A glutamate projects from a helix at this site on NADH-quinone oxidoreductase subunit C, from Chloroflexota, with leucines on the neighbouring turns and a strand and several loops nearby. The binder was a 125-residue nanobody (VHH). Every structure and outcome described here was computed, and nothing was measured.

Target sequence: MSTILYPENLLEILPDDLKNSINDTNSDSISISPSEVLKFAKFFRNDPRLQMETIISLTGVDYIEFFEIVYHLRSMKRNTSMIFCTQIFDRSDPNLPSVSSIWRGADLQEREVFDLMGIRFTNHPNMSRILLWEGFNGHPLRKDFEYIDLTDKNNAS

Starting nanobody: QVQLVESGGGSVQAGGSLRLSCAASGSITFNYTVGWFRQAPGKEREGVAALSPRYNVTYYANSVKGRFTVSLDNAKNTVYLQMNSLKPEDTALYYCAALDLTEDDSGGGLGYHYWGQGTQVTVSA

Here is the predicted structure of the unmutated complex.
Amino acid sequence: MSTILYPENLLEILPDDLKNSINDTNSDSISISPSEVLKFAKFFRNDPRLQMETIISLTGVDYIEFFEIVYHLRSMKRNTSMIFCTQIFDRSDPNLPSVSSIWRGADLQEREVFDLMGIRFTNHPNMSRILLWEGFNGHPLRKDFEYIDLTDKNNAS
Amino acid sequence: QVQLVESGGGSVQAGGSLRLSCAASGSITFNYTVGWFRQAPGKEREGVAALSPRYNVTYYANSVKGRFTVSLDNAKNTVYLQMNSLKPEDTALYYCAALDLTEDDSGGGLGYHYWGQGTQVTVSA
């Protein structure tokens, strides 16, 4: 069983510039802006007091008002774990930086979120569908097809 | 780690039904995605249906929506594909596949790590 690092533990470790950029804290996790995710991820992995070398899970949640990405990390060396989150309010083009360069275990989990929710992870080495397959077109284009029933088919995208 | 064996294929007339089974040796854990693929003679293998246990969602190719249903029986460690209202164009070799989402790369050309041997479905007009 791992020891859970709660936000109060993380706040004692975080440098002032990162600490000051936290959007919110609840009892279990800190929330950060999508634009800061990669910076925090690098710190969480590399700081000697944290050493979060493993991502246990990366999940997306659709709360209607926004999307949330939940990152569950583990340090095998220190036998600790932690959670941080980010919220994405743009439902028309939801996106954030990939952390697959930090944790290889995020690769396919980010692709699953993309496939299911349409959230793009920028700079991901292969941001393509995982549940559907290369030969099947069109999930990203479905909303355009709805509008195309009422307009010229040549405007399909 | 995981071995997949399909069964339930056969011949049926158009409009008929079949239920394919995919028995897994080894646990299909919460971190797997499972799916059904098919390949007709001379064509590329294509996806038919997928199930994500992490999100409890199912996903279907447009050509089979409303006709096919994928499900997972955790107790039997078995994935099913219920195929109703079958058409001659559904004739193909059907494969069960599994993808371990915690791995750092995808499997072969269709992105899944583990594949069954396939079961033939033939739908006559």

Numbering runs sequentially along each chain and follows no antibody scheme. In the starting model, that glutamate, the target's E112, was surrounded by binder residues from CDR1, CDR2 and CDR3. Each trial applied one or more binder substitutions to the current lead, initially the starting design, and was compared with it.

## Trial 1: Y55Q

Binder Y55, in CDR2, lay against target E112 and L116 and hydrogen-bonded to the backbone of G60. With glutamine there, the design came out behind in the prediction. It could not be placed reliably on the target. Glutamine can form hydrogen bonds, but probably could not replace the broad, rigid surface of the ring.

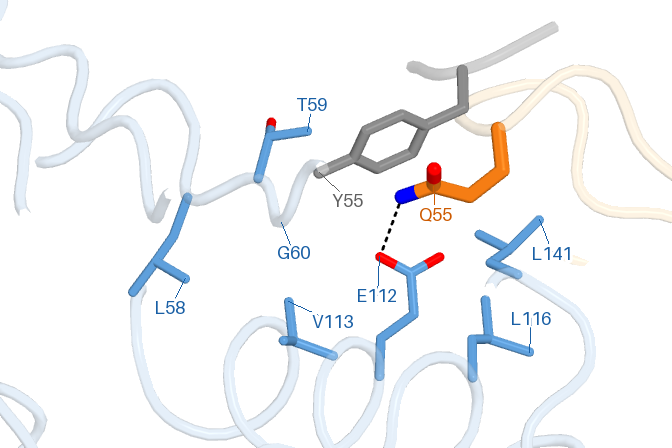
Y55Q near target G60, E112 and L116, with the old side chain in gray, the new one in orange and target residues in blue. Dashes in these pictures mark polar contacts in a single prediction; the text goes by what most predictions agree on, which may be fewer bonds.

## Trial 2: R54G+D100Y+L110F

Binder R54, in CDR2, formed a salt bridge with target E112, hydrogen-bonded to the L58 backbone, and both touched and hydrogen-bonded to Q109. In CDR3, D100 grazed target L108 and L110 had no consistent partner. Predicted binding was greatly reduced. No dependable pose emerged. Losing the arginine's polar network was the likeliest cause, although the new aromatics may have contributed.

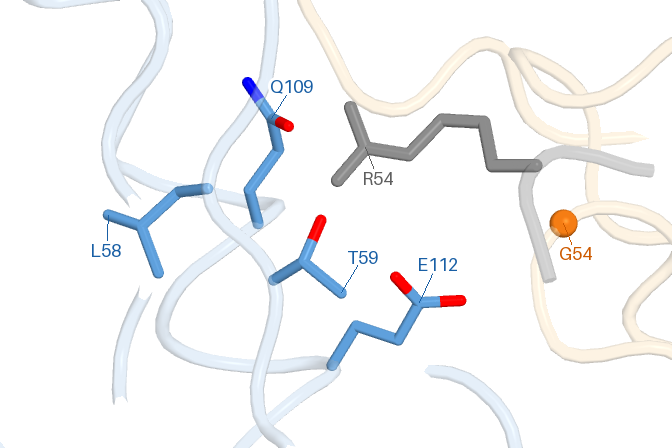
R54G beside target L58, Q109 and E112.

## Trial 3: Y55L+D100N+L101I

Binder Y55 spanned target G60, E112 and L116, while in CDR3 D100 brushed target L108 and L101 rested on L108 and E112. The variant came out behind in the prediction.

The pose shifted. L55 retained only target E112, N100 remained marginal, and I101 added target Q109. Binder G109 gained a backbone hydrogen bond to target R111, but binder S52 lost its bond to E112 and R54 no longer lay against Q109. A loosened CDR2 plausibly outweighed the gains.

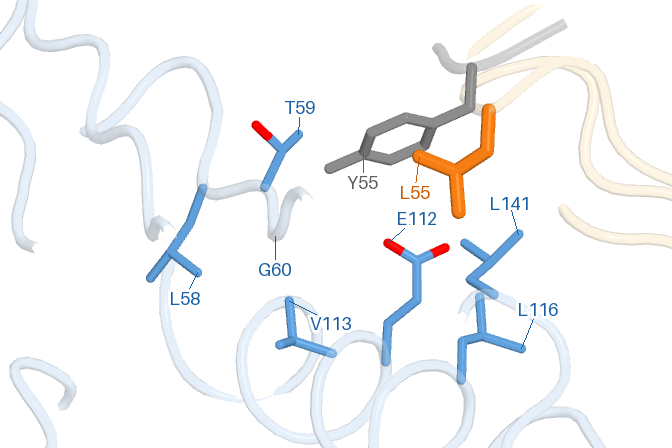
Y55L near target G60, E112 and L116.

## Trial 4: R54N

This substitution acted alone on the binder arginine that linked target L58, Q109 and E112. Predicted binding was reduced. N54 only skimmed target T59 and E112. Binder Y55, Y59 and G109 picked up target T59, F136 and R111 respectively, apparently without making up the loss. Asparagine is polar, but lacks arginine's reach and the charge to pair with a glutamate.

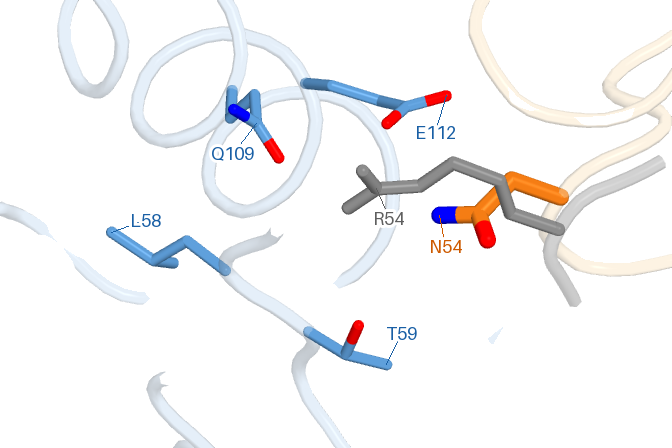
R54N among target L58, T59, Q109 and E112.

## Trial 5: V57T+E103L

Binder V57, in CDR2, sat against target L116, and E103, in CDR3, lightly touched target L108. The pair came out far ahead in the prediction and became the current lead.

T57 just reached target L141, L103 made glancing contact with target R104, D107 and L108, and binder Y59 gained target F136. These modest changes did not explain so large an effect. Removing a negative charge near target D107 may have helped, but neither substitution was tested alone.

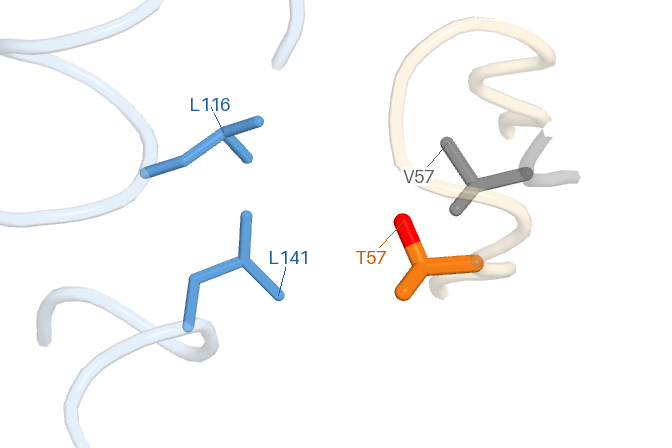
V57T near target L116 and L141.

## Trial 6: R54S+Y59N+L101D

Binder R54 held its salt bridge to target E112, and L101 lay on L108 and E112. Binder Y59, in CDR2, covered a hydrophobic patch of target L116, L131, L132, F136 and P140. In the prediction, this design fell far behind, and its pose was uncertain. Each change was a plausible liability: serine removed the charge pair, asparagine offered little nonpolar surface, and aspartate brought negative charge toward a glutamate.

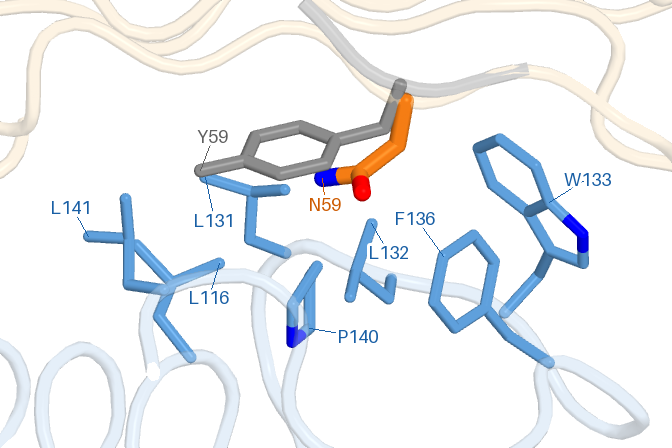
Y59N, laid onto the earlier design's pose, with target L116, L131, L132, F136 and P140.

## Trial 7: Y55D

In the current lead, binder Y55 contacted target E112, L116 and L141 and bonded to the G60 backbone. Aspartate reduced predicted binding sharply. D55 kept only a faint contact with target L141, and binder R54 stopped leaning on Q109, though binder N62 reached target D149. A short acid probably suited neither the leucines nor the nearby glutamate.

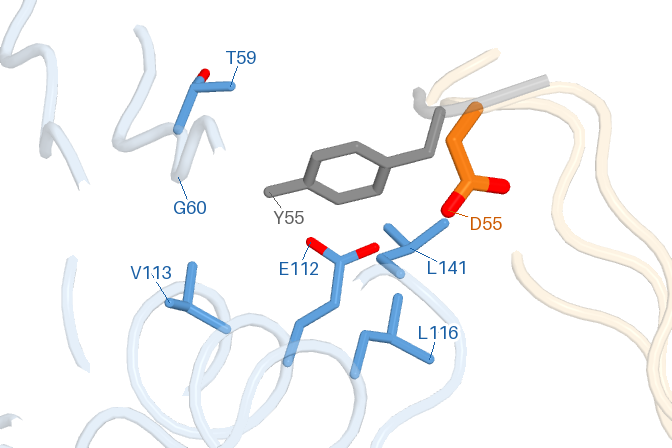
Y55D with target G60, E112, L116 and L141.

## Trial 8: L99W

Binder L99, at the base of CDR3, rested against target I130. The tryptophan variant came out far behind in the prediction.

W99 kept target I130 and added L108, while binder D105 gained a backbone hydrogen bond to target D107 and a salt bridge with R111. However, binder D104 now sat near the like-charged target D107. The bulky ring may have displaced the loop, but the contacts did not account for the size of the loss.

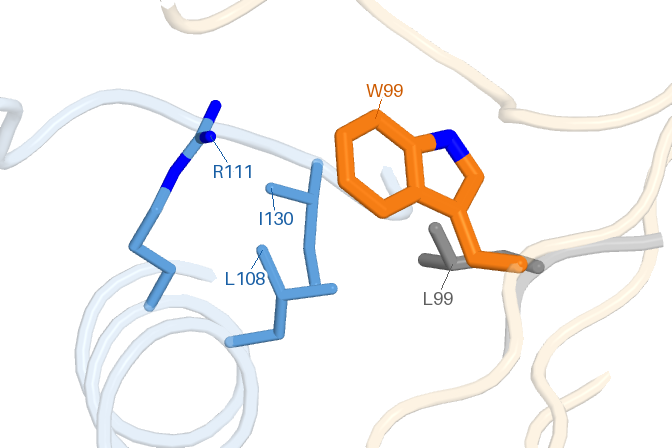
L99W near target L108, R111 and I130.

## Trial 9: D104R+D105S+L110G

All three positions were in CDR3. Binder D104 touched target R104 and D107, forming a salt bridge with the former, D105 grazed target L108, and L110 made no lasting contact. Predicted binding improved, and the substitutions were carried forward.

The binder's new R104 still touched both residues, although it now faced a like charge in the target's R104. S105 hydrogen-bonded to target D107 and R111, G110 brushed target R111 and I130, and binder Y59 lost target F136. The serine's bonds and the removal of acids near D107 could have outweighed the lost salt bridge, though no single substitution could be credited.

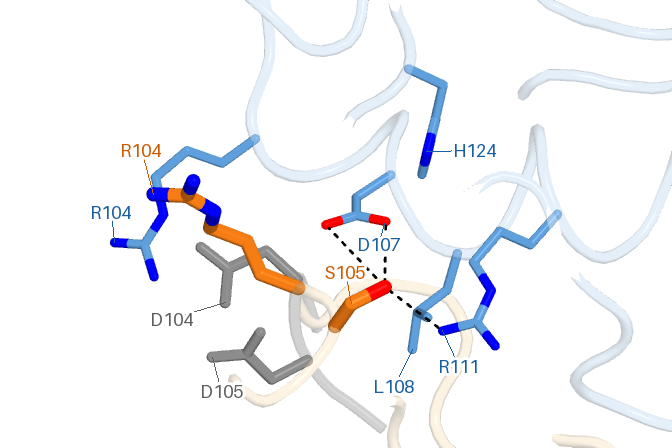
D104R+D105S beside target R104, D107 and R111.

## Trial 10: D100G+G111A+Y112M

In CDR3, binder D100 and G111 made slight contact with target L108 and I130 respectively. Binder Y112 lay against target L131 and hydrogen-bonded to its backbone. Predicted binding was much reduced, and the model settled on no trustworthy arrangement. Methionine lacks tyrosine's ring and hydroxyl, which may have mattered, but adding one glycine and removing another could also have reshaped the loop.

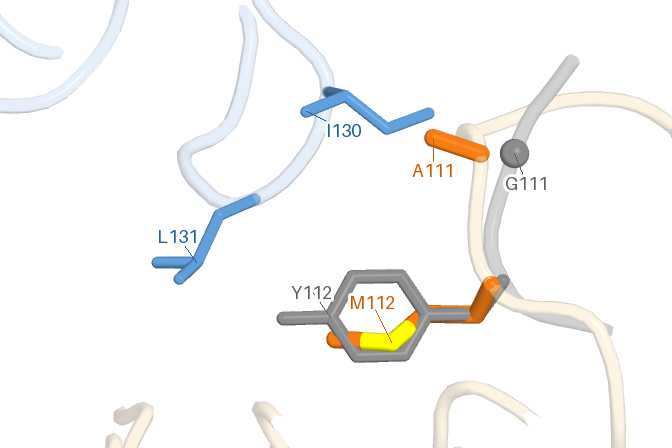
G111A+Y112M, laid onto the earlier design's pose, near target I130 and L131.

## Trial 11: Y55H+Y59H+L101N

Binder Y55 touched target T59, G60, E112, L116 and L141. Binder Y59 covered target L116, L131, L132 and P140, and L101 met L108 and E112. The prediction put this variant far behind, with no reliable placement. Histidine's ring is smaller and more polar than tyrosine's, so together with the asparagine it probably left too little nonpolar surface for the target's leucines.

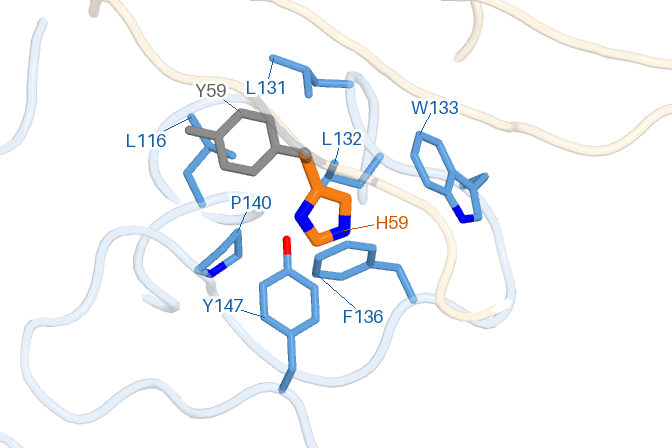
Y59H, laid onto the earlier design's pose, with target L116, L131, L132 and P140.

## Trial 12: A50G+D100E+L103M

These binder residues made only light contacts: A50, in CDR2, with target L131 and W133, D100 with L108, and L103 with R104, D107 and L108. The design came out well behind in the prediction. G50 lost touch with target L131, M103 lost D107, and E100 stayed peripheral. Such small differences left the large loss unexplained.

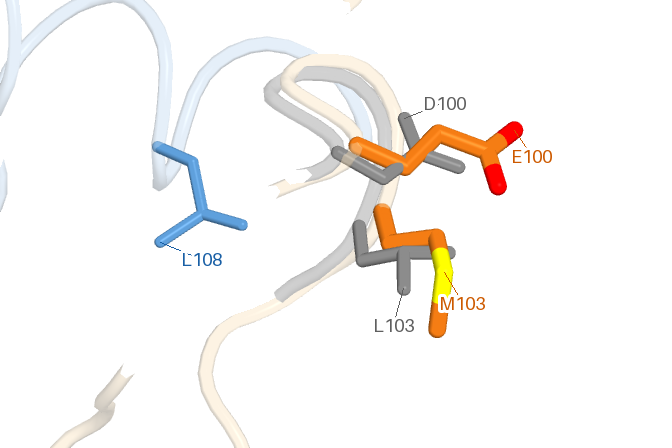
L103M+D100E near target L108.

## Trial 13: R104Y

The binder's R104 lay against target D107 and the like-charged target R104. With tyrosine, predicted binding was essentially unchanged, and the current lead was kept. Y104 touched the same residues without carrying a charge. Arginine's repulsion from one and attraction to the other may have roughly cancelled.

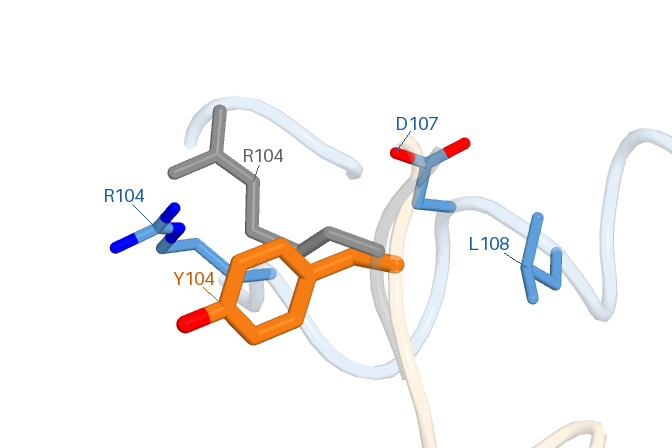
R104Y beside target R104, D107 and L108.

## Trial 14: T33G

Binder T33, in CDR1, sat against target L131. Glycine came out ahead in the prediction, giving a new current lead. G33 itself scarcely reached L131, but binder A50 now settled against it, and binder S52 recovered a hydrogen bond to target E112 that had been present at the start. Removing the branched side chain seemed to let CDR2 sit closer.

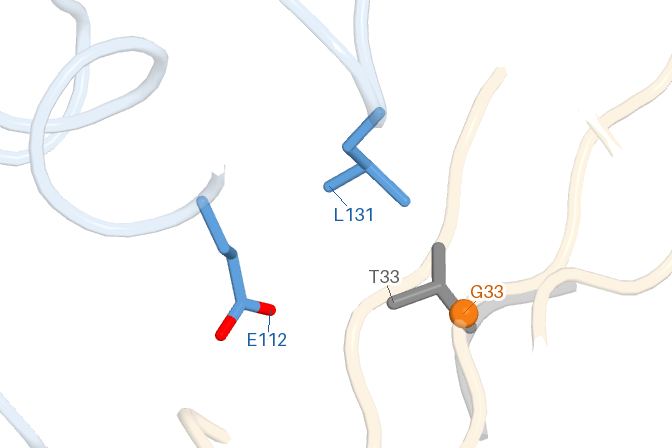
T33G near target E112 and L131.

## Trial 15: Y55L+G109N+G111H

Binder Y55 still bonded to target G60 and touched T59, E112, L116 and L141. In CDR3, the backbone of binder G109 hydrogen-bonded to target R111 and N126, and G111 skimmed target I130. Predicted binding was reduced.

L55 made only weak contact with target E112, L116 and L141, N109 had no stable partner, and H111 grazed target R129 and I130. Leucine again appeared to be a poor stand-in for tyrosine, and the loop may have needed glycine to present its backbone.

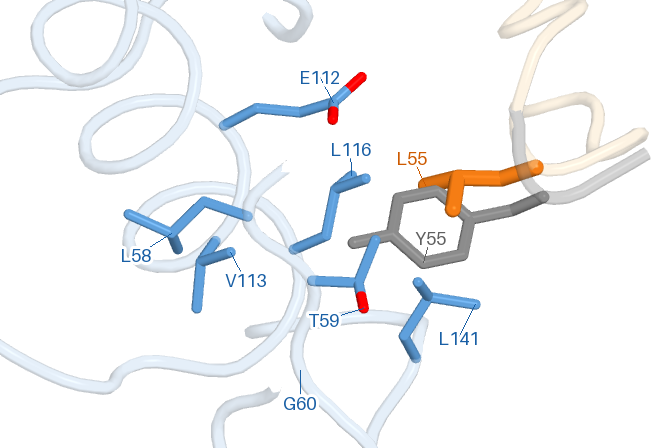
Y55L among target T59, G60, E112, L116 and L141.

## Trial 16: L99F+D100G

Binder L99 rested on target I130 and L131, and D100 was just in reach of target L108. This pair came out behind in the prediction.

F99 exchanged target L131 for L108, and G100 made no regular contact. Binder L103 gained target G105 and a backbone hydrogen bond with L108, but binder L101 left L108 and E112, and binder R104 left D107. The larger ring, the flexible glycine or both had evidently rearranged CDR3.

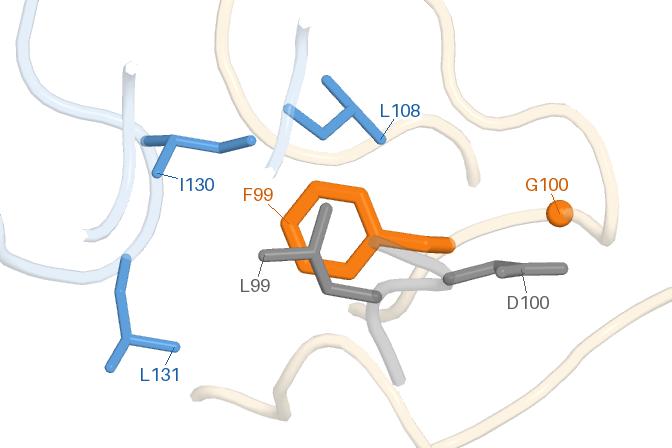
L99F+D100G with target L108, I130 and L131.

## Trial 17: T57N

Binder T57 lay at the edge of target L141. Asparagine left predicted binding about level and was not carried forward. N57 and binder Y59 both made firm contact with L141, while binder S52 lost its hydrogen bond to target E112. The gain and the loss may have balanced.

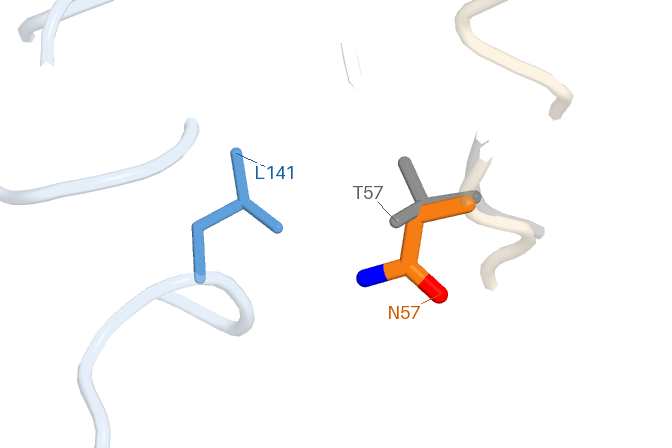
T57N beside target L141.

## Trial 18: L51V+Y59M+L99R

In CDR2, binder L51 brushed target L131, and Y59 covered L116, L131, L132 and P140. Binder L99 touched target I130 and L131. Predicted binding dropped steeply.

V51 stayed marginal, M59 traded target L116 for F136, and binder T57 gained L141. R99 kept the leucine's contacts and formed a salt bridge with target E112, while binder L101 lost that glutamate. Burying a charge beside I130 and L131, or losing the tyrosine ring, may have cost more than the salt bridge returned.

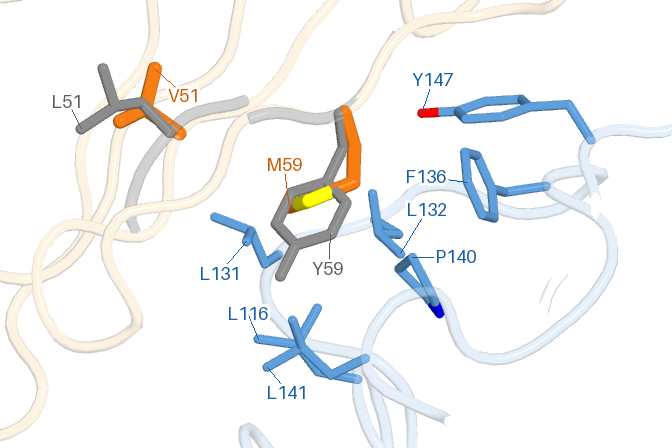
Y59M+L51V near target L116, L131, L132 and F136.

## The final design

The best design was the lead from trial 14, carrying T33G+V57T+E103L+D104R+D105S+L110G. It came out far ahead of the start in the prediction, with a confidently modelled interface.

Final nanobody: QVQLVESGGGSVQAGGSLRLSCAASGSITFNYGVGWFRQAPGKEREGVAALSPRYNTTYYANSVKGRFTVSLDNAKNTVYLQMNSLKPEDTALYYCAALDLTLRSSGGGGGYHYWGQGTQVTVSA

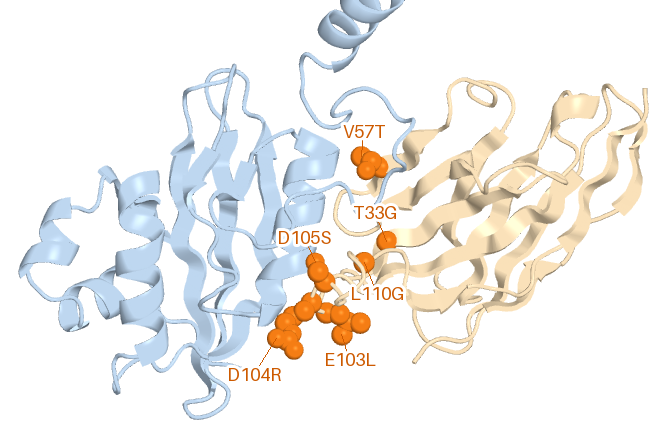
The whole final complex, with the target in pale blue, the binder in pale orange and side chains that differ from the start as orange spheres.

## What the predictions favor

Around target E112, the predictions favored a long, positive side chain at binder position 54 and a tyrosine at 55 that covered the leucines while bonding to the G60 backbone. Single substitutions supported both, and every replacement tried came out behind. Binder S52 added a hydrogen bond to the glutamate.

The target's hydrophobic surface, including L108, L116, I130, L131 and L132, was best served in the models by binder Y59, L99, L101 and Y112, with A50 on L131 and framework A61 on W133. Evidence for Y59, L101 and Y112 came only from combined substitutions. Glycine was favored over threonine at binder position 33.

Near target D107 and R111, the favored CDR3 had lost its acids at 103 to 105 and made hydrogen bonds through S105 and the G109 backbone. Binder position 104 accepted arginine or tyrosine, and 57 accepted threonine or asparagine.

The predictions argued against shortening binder R54, replacing the interface tyrosines, putting an acid near target E112, or enlarging binder L99. Added contacts, even salt bridges, did not reliably improve predicted binding.